A phenylalanine near the N terminus is the landmark of this site, an aromatic ring in a helical surface of leucines and isoleucines edged with charged side chains. The target is a PH domain-containing protein, possibly just one domain of it, and the binder is a 92-residue minibinder.

Target: MLERNFKLIILELQIILEKARDKSLSEREREEIRNWLEKIEGTLNRIKEVCRIERENLSIFSNKLTEKIVSDATQRD

Starting binder: MSDSDEDEVESPDRLARRRRRSRRERFRRLRETFDEADELLDDIRDIIAAMIRRSRRGERSEEYREILEYIEEIRRLFRRLRRAIFEDEEEE

Here is the predicted structure of the unmutated complex.
């Protein structure tokens, strides 16, 4: 589910921010964050595609249901 | 002058300038990656909002609204992380 991915991102962010709270980030720490951001970007891209497909499926289902309701109402009488 | 190969070694001043340019380029790339992630979050938010408008069922709409709250929390945390990384670069 999408919720689990977002919760994981939030948790990872909180850990990173706690490490950065009381000290300047080193070059290595910044590189680790960059690598993490690239991973998150990939995850967000996949989430976006899942959401896009889900929206498209909802639109198709909603349109088919509407057409059936209209068709049924017309034929009843 | 017995150290013939040391003349080919980059001077401390020249090395320092090279390191500053490289550091600035790495910060620029990092900032761009943050911007791309923010854009993806915006795109996802827009798609979720559209799904909320299409959904008349309360439980589905509530689930989607919860996801929007997670997205906003991520954006807030991104902003804090950007400040922590770029504090010296974003002085006013």
């Amino acid at each position: 589910m999408l919720e689990r991915n977002f919760k994981l991102i939030i948790l990872e962010l909180q850990i990173i921010l706690e490490k950065a709270r009381d000290k300047s980030l080193s070059e290595r720490e910044r590189e680790e964050i960059r690598n993490w951001l690239e991973k998150i970007e990939g995850t967000l891209n996949r989430i976006k595609e899942v959401c896009r497909i889900e929206r498209e499926n909802l639109s198709i289902f909603s349109n088919k249901l509407t057409e059936k309701i209209v068709s049924d109402a017309t034929q009843r009488d | 002058m017995s150290d013939s190969d040391e003349d080919e070694v980059e001077s401390p001043d020249r090395l320092a300038r090279r390191r500053r340019r490289s550091r600035r380029e790495r910060f620029r790339r990092l900032r761009e990656t943050f911007d791309e992630a923010d854009e993806l979050l915006d795109d996802i938010r827009d798609i979720i909002a559209a799904m909320i408008r299409r959904s008349r069922r309360g439980e589905r709409s509530e689930e989607y609204r919860e996801i929007l709250e997670y997205i906003e929390e991520i954006r807030r945390l991104f902003r804090r992380l950007r400040r922590a990384i770029f504090e010296d670069e974003e002085e006013e």

Binder helix 1 runs along the target from R30 to L58, while helix 2 covers that phenylalanine, target F6, and its neighbours I10, L13 and L17. Each trial mutates the parent sequence, the best binder so far. All structures and binding changes here are a model's predictions, not experimental observations.

## Trial 1: positions 33, 40 and 81

In silico, the T33I/L40A/L81I variant's affinity improves greatly over the starting design. Binder I33 adds target E38 to the threonine's contact with L37, while A40 keeps only target L44. Binder I81 trades target I33 for L13 and L37, and binder F78 now reaches target I40 and L44. Better nesting of the helices is a plausible cause, though no single mutation can be credited. This becomes the parent sequence.

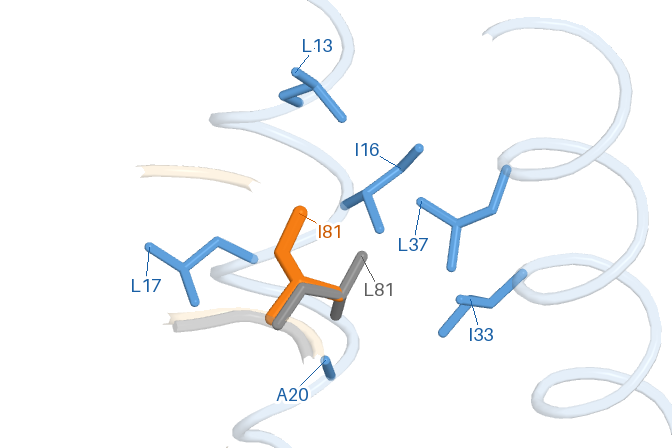
L81I among target L13, I16, L17 and L37, with the old side chain gray, the new one orange and target residues blue. Here and below, any dashes link polar atoms that lie close in one sampled model; some don't hold up in repeat predictions, and the text doesn't count them.

## Trial 2: positions 44, 78 and 80

The model says I44R/F78M/R80E severely weakens the interface. It cannot place the variant reliably, so only the old contacts guide us. Binder I44 lies against target L44, I47 and K48, F78 in the hydrophobic patch, and R80 on target L17. I suspect the arginine at 44, which would bring charge between aliphatic groups and beside a lysine. The parent sequence stays.

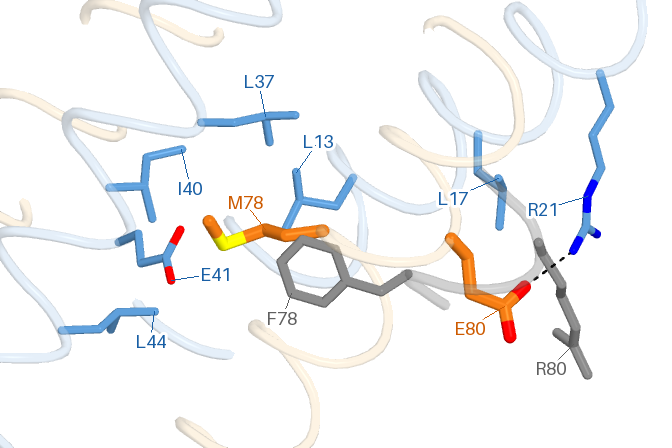
F78M and R80E near target L13, L17, L37 and L44.

## Trial 3: positions 41, 73 and 91

The L41D/E73T/E91Y variant shows much poorer predicted binding, and is dropped. Binder D41 only grazes target L44, which the leucine covered, and a carboxylate is a poor partner for that greasy surface. T73 still touches target I10, but Y91 gives up a salt bridge to target K23. The whole binder also shifts, so the damage may not be local.

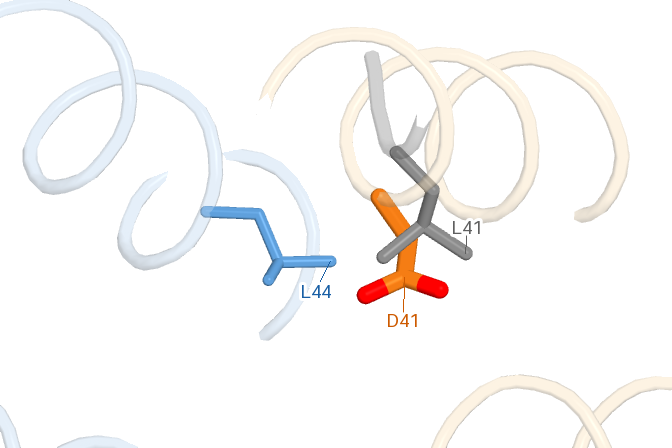
L41D beside target L44.

## Trial 4: positions 36, 78 and 80

Computed affinity after E36D/F78L/R80L stands about level with that of the parent sequence, which is kept. Binder D36 still faces the like charge of target E41, and L80 takes over the arginine's contact with target L17. L78 holds target L13 but loses L37, I40 and L44, suggesting that the ring's full reach is dispensable.

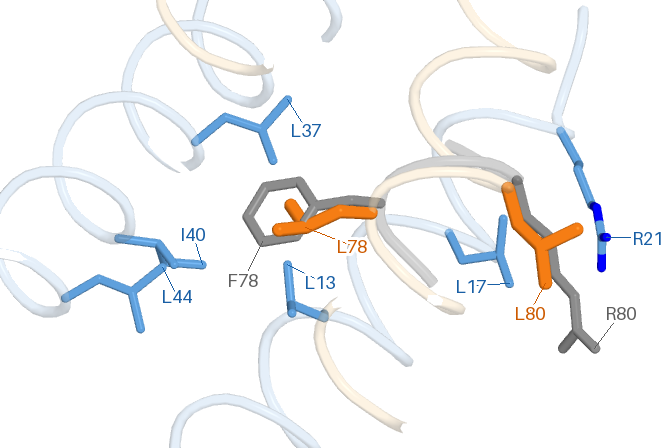
F78L and R80L near target L13, L17, L37 and L44.

## Trial 5: positions 26, 37, 41 and 91

In silico, the R26D/A37Y/L41W/E91L variant's affinity declines steeply, and it is discarded. No dependable binding mode emerges. In the parent sequence, A37 and L41 sit against target E41 and L44, where two large rings may not fit. The mutations also remove salt bridges from binder R26 to target E27 and from binder E91 to target K23.

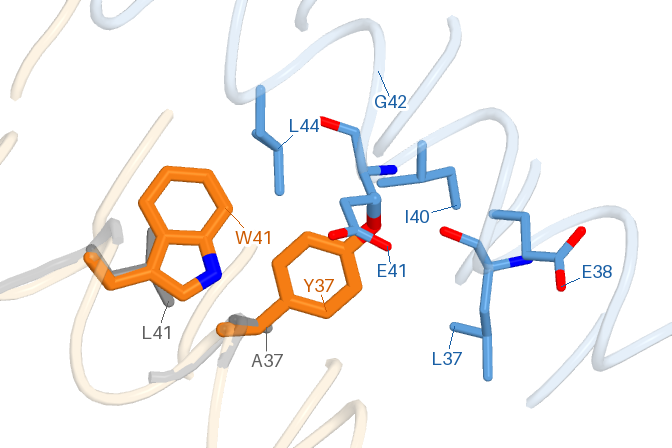
A37Y and L41W near target L37, E41 and L44.

## Trial 6: positions 36, 70 and 78

The model says E36L/Y70K/F78T badly weakens the interface, leaving the binder's position uncertain. Binder Y70 normally lies across target F6, K7 and I10 and hydrogen-bonds to E3. Lysine lacks that flat face, and threonine at 78 is short and polar for its patch. Either could outweigh any relief from removing the acid opposite target E41. The parent sequence stands.

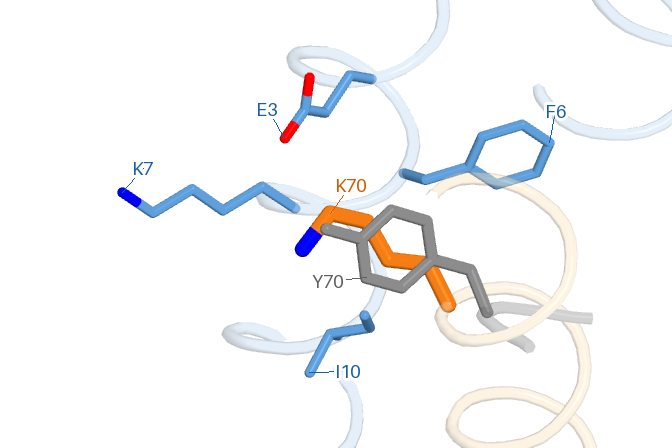
Y70K near target E3, F6, K7 and I10.

## Trial 7: positions 60, 77 and 78

The R60W/L77F/F78E variant shows far poorer predicted binding and is set aside. There is no trustworthy complex to inspect. Binder R60 only brushes the target, whereas L77 fits against target I10, L13 and Q14 and F78 lies among aliphatic side chains. Burying glutamate there is the likeliest cost, perhaps compounded by crowding at 77.

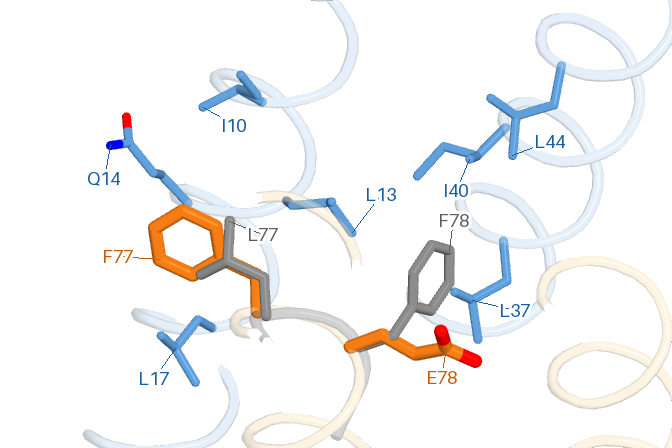
L77F and F78E near target I10, L13, Q14 and L37.

## Trial 8: positions 36, 60, 66 and 78

Predicted affinity after E36Q/R60W/E66D/F78L roughly matches that of the parent sequence, so nothing is carried forward. Binder Q36 removes the repulsion with target E41 and W60 settles on target L58, while D66 remains near the acidic target E3. L78 again keeps only target L13. Since tryptophan is tolerated at 60 here, the previous loss more probably came from 77 or 78.

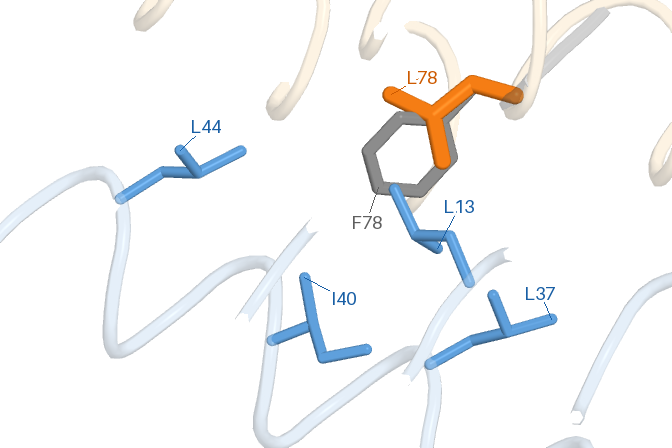
F78L near target L13, L37, I40 and L44.

## Trial 9: positions 33, 60, 78 and 84

In silico, the I33R/R60F/F78Y/A84I variant's affinity declines, and the parent sequence remains. Binder R33 gains a salt bridge to target E38 but leaves L37. Y78 loses target I40 and brings a hydroxyl into nonpolar surroundings. F60 finds no lasting partner, and I84 touches target A20 as alanine did. The new ion pair apparently cannot pay for the lost packing.

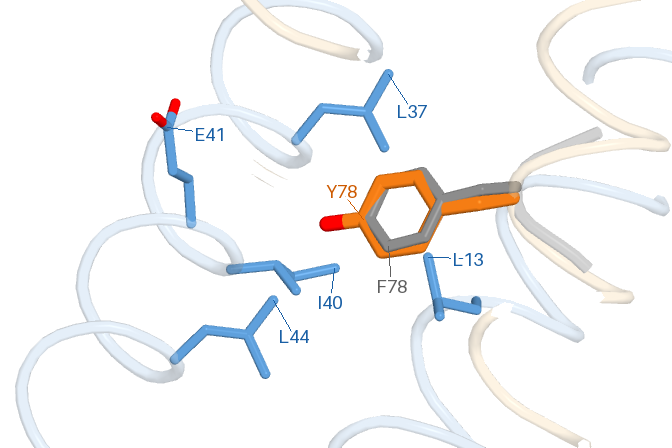
F78Y near target L13, L37, I40 and L44.

## Trial 10: positions 36, 48, 70 and 74

The model says E36D/I48M/Y70R/I74R greatly weakens the interface, and offers no credible docking. E36D was tolerated earlier, and binder I48 hardly reaches target C51. Suspicion therefore falls on the arginines, which replace the binder's cover over target F6, I9 and I10 with charge, close to target K7. The variant is dropped.

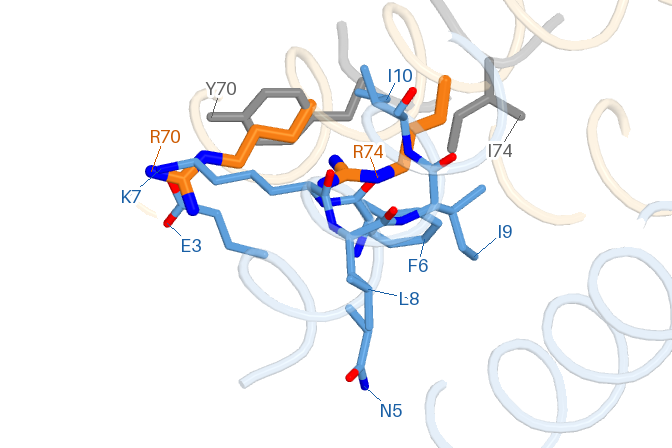
Y70R and I74R near target F6, K7, I9 and I10, with the variant laid onto the parent sequence's pose.

## Trial 11: positions 29, 40 and 47

The R29N/A40I/I47W variant shows poorer predicted binding and is not kept. Binder N29 forfeits the arginine's salt bridge to target E38. I40 extends from target L44 to N45 and K48, while W47 keeps target R52 and R55 but loses C51. Binder F78 also slips off target L37, so the added bulk may be propping the helices apart.

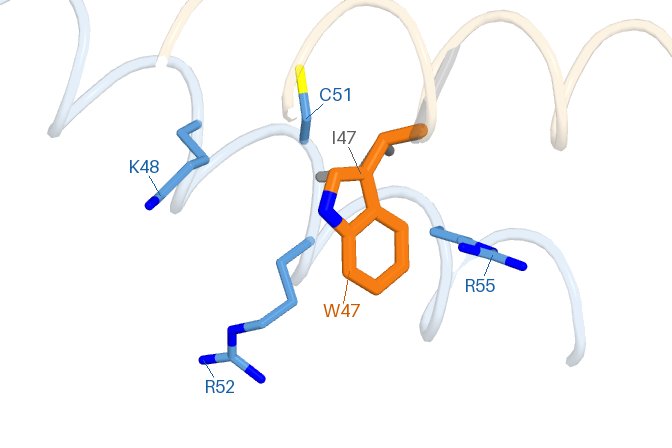
I47W near target C51, R52 and R55.

## Trial 12: positions 26, 36, 50 and 57

Computed affinity after R26F/E36R/A50D/R57S stands above that of the parent sequence. Binder F26 lies against target R30 and R34, giving up a salt bridge to E27 but ending the repulsion with R34. R36 turns the like-charge pairing with target E41 into a salt bridge, and D50 forms another with target R55. S57, in the loop, stays clear of the target, while binder R54 gains a hydrogen bond to target S59. Better charge matching is the natural reading, though the contributions cannot be separated. This is the new parent sequence.

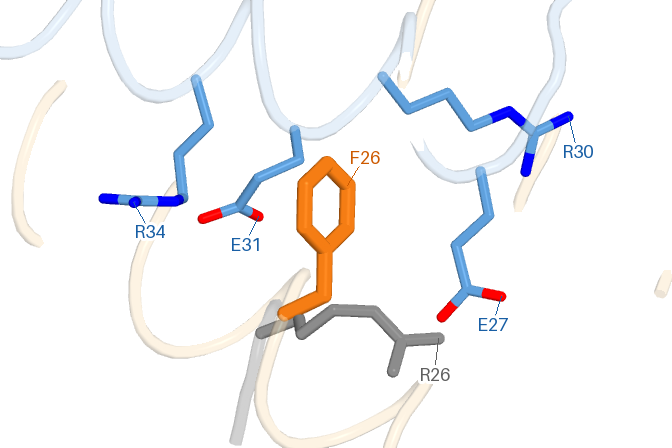
R26F near target E27, R30 and R34.

## Trial 13: positions 54, 55 and 73

In silico, the R54L/S55T/E73A variant's affinity is on par with the parent sequence, which is retained. Binder L54 sheds both the repulsion with target R55 and the hydrogen bond to S59, and joins binder T55 on target L58. A73 nearly lets go of target I10. These look like offsetting trades at the rim.

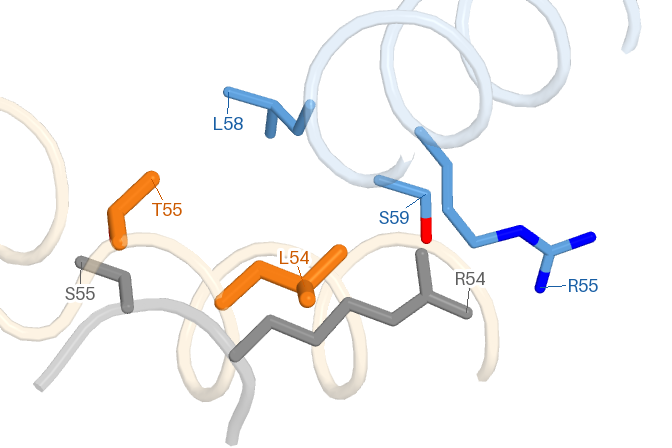
R54L and S55T near target R55, L58 and S59.

## Trial 14: positions 29, 33, 41 and 47

The model says R29L/I33P/L41M/I47V weakens the interface, so the variant is left behind. Binder L29 loses the arginine's salt bridge, now made with target E31. P33 keeps target L37 but not E38, and proline probably strains helix 1. M41 still meets target L44, and V47 adds target R52 to C51 and R55, making these two less obvious causes.

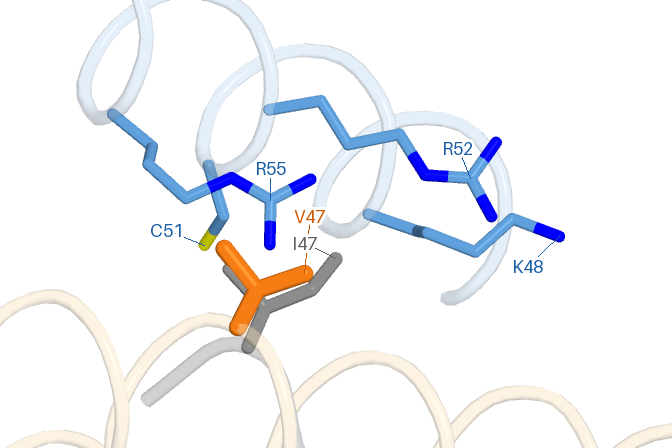
I47V near target C51, R52 and R55.

## Trial 15: positions 29, 36, 60 and 78

The R29Y/R36Y/R60K/F78N variant shows much poorer predicted binding and is rejected. Binder Y29 meets target R34 and hydrogen-bonds to E38, but the salt bridges from binder 29, 36 and 60 to target E31, E41 and E54 all disappear. N78 scarcely reaches target L13, and binder I81 loses target L37. Both the charged rim and the hydrophobic centre seem to suffer.

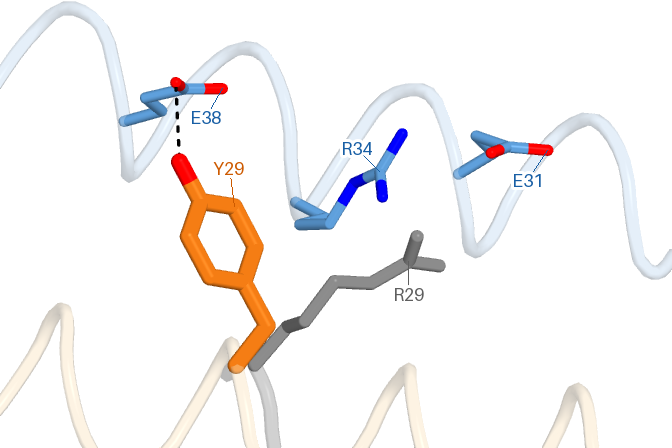
R29Y near target E31, R34 and E38.

## Trial 16: positions 26, 43, 66 and 73

Predicted affinity after F26Y/D43S/E66G/E73L is about level with that of the parent sequence, which carries on. Binder Y26 keeps the ring's contacts and adds a hydrogen bond to the backbone of target R30. S43 touches target K48 without the salt bridge, G66 removes an acid near target E3, and L73 stays on target I10. Small gains and losses may cancel.

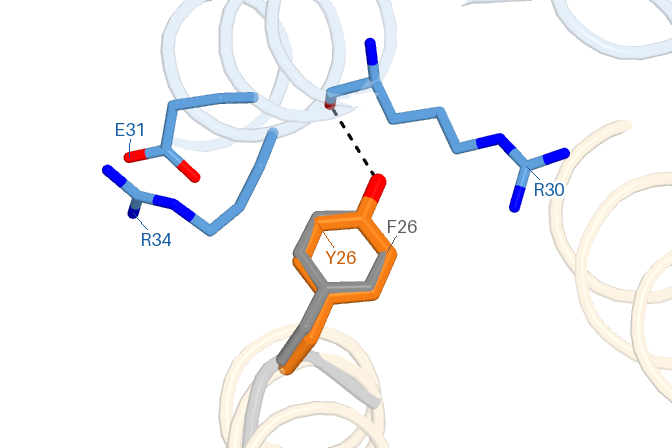
F26Y near target R30, E31 and R34.

## Trial 17: positions 25, 47, 78 and 90

In silico, the E25R/I47N/F78L/E90D variant's affinity is essentially unchanged, and it is not adopted. Binder 25 and 90 make no lasting target contact before or after. N47 preserves the contacts with target C51 and R55, so that position apparently need not be hydrophobic. L78 again retains only target L13, and binder D43 loses its salt bridge to target K48 without evident net cost.

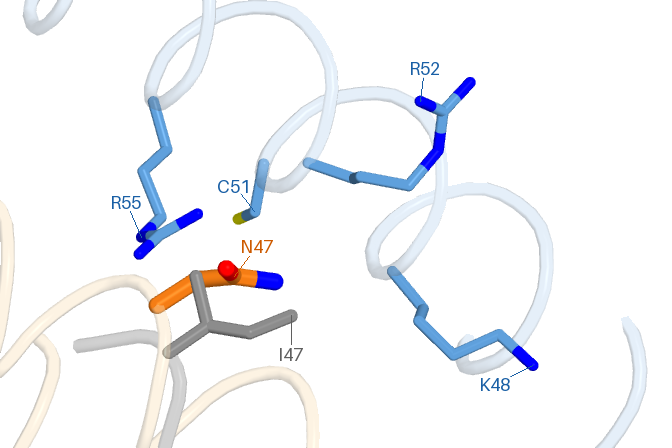
I47N near target C51, R52 and R55.

## What the target wants

The best design comes from trial 12 and carries R26F/T33I/E36R/L40A/A50D/R57S/L81I. It is predicted to bind far better than the start, with a confidently modelled interface.

Final binder: MSDSDEDEVESPDRLARRRRRSRREFFRRLREIFDRADEALDDIRDIIADMIRRSRSGERSEEYREILEYIEEIRRLFRRIRRAIFEDEEEE

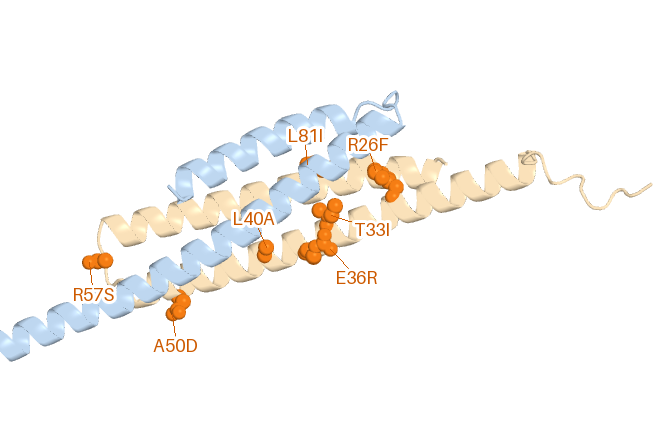
The final complex, with the target pale blue, the binder pale orange and side chains that differ from the start as orange spheres.

The predictions favor a hydrophobic centre, with the caveat that mutations always came in groups. On binder helix 2, Y70 and I74 cover target F6 and I10, while L77, F78 and I81 surround target L13. Position 78 accepts phenylalanine or leucine. On helix 1, they favor aliphatic side chains at 33, 41 and 44 against target L37, L44 and I47, and probably a small one at 40.

Around that centre, they favor matched charges: arginine at binder 36 for target E41, aspartate at 50 for target R55, and arginine at 29 for target E31 or E38. Phenylalanine or tyrosine at 26 suits target R30 and R34, while binder 43, 54, 66 and 73 appear forgiving.

The modelled losses argue against charge at binder 41, 44, 70 or 74, polar side chains at 78, large rings at 37, 41 or 47, and proline within helix 1.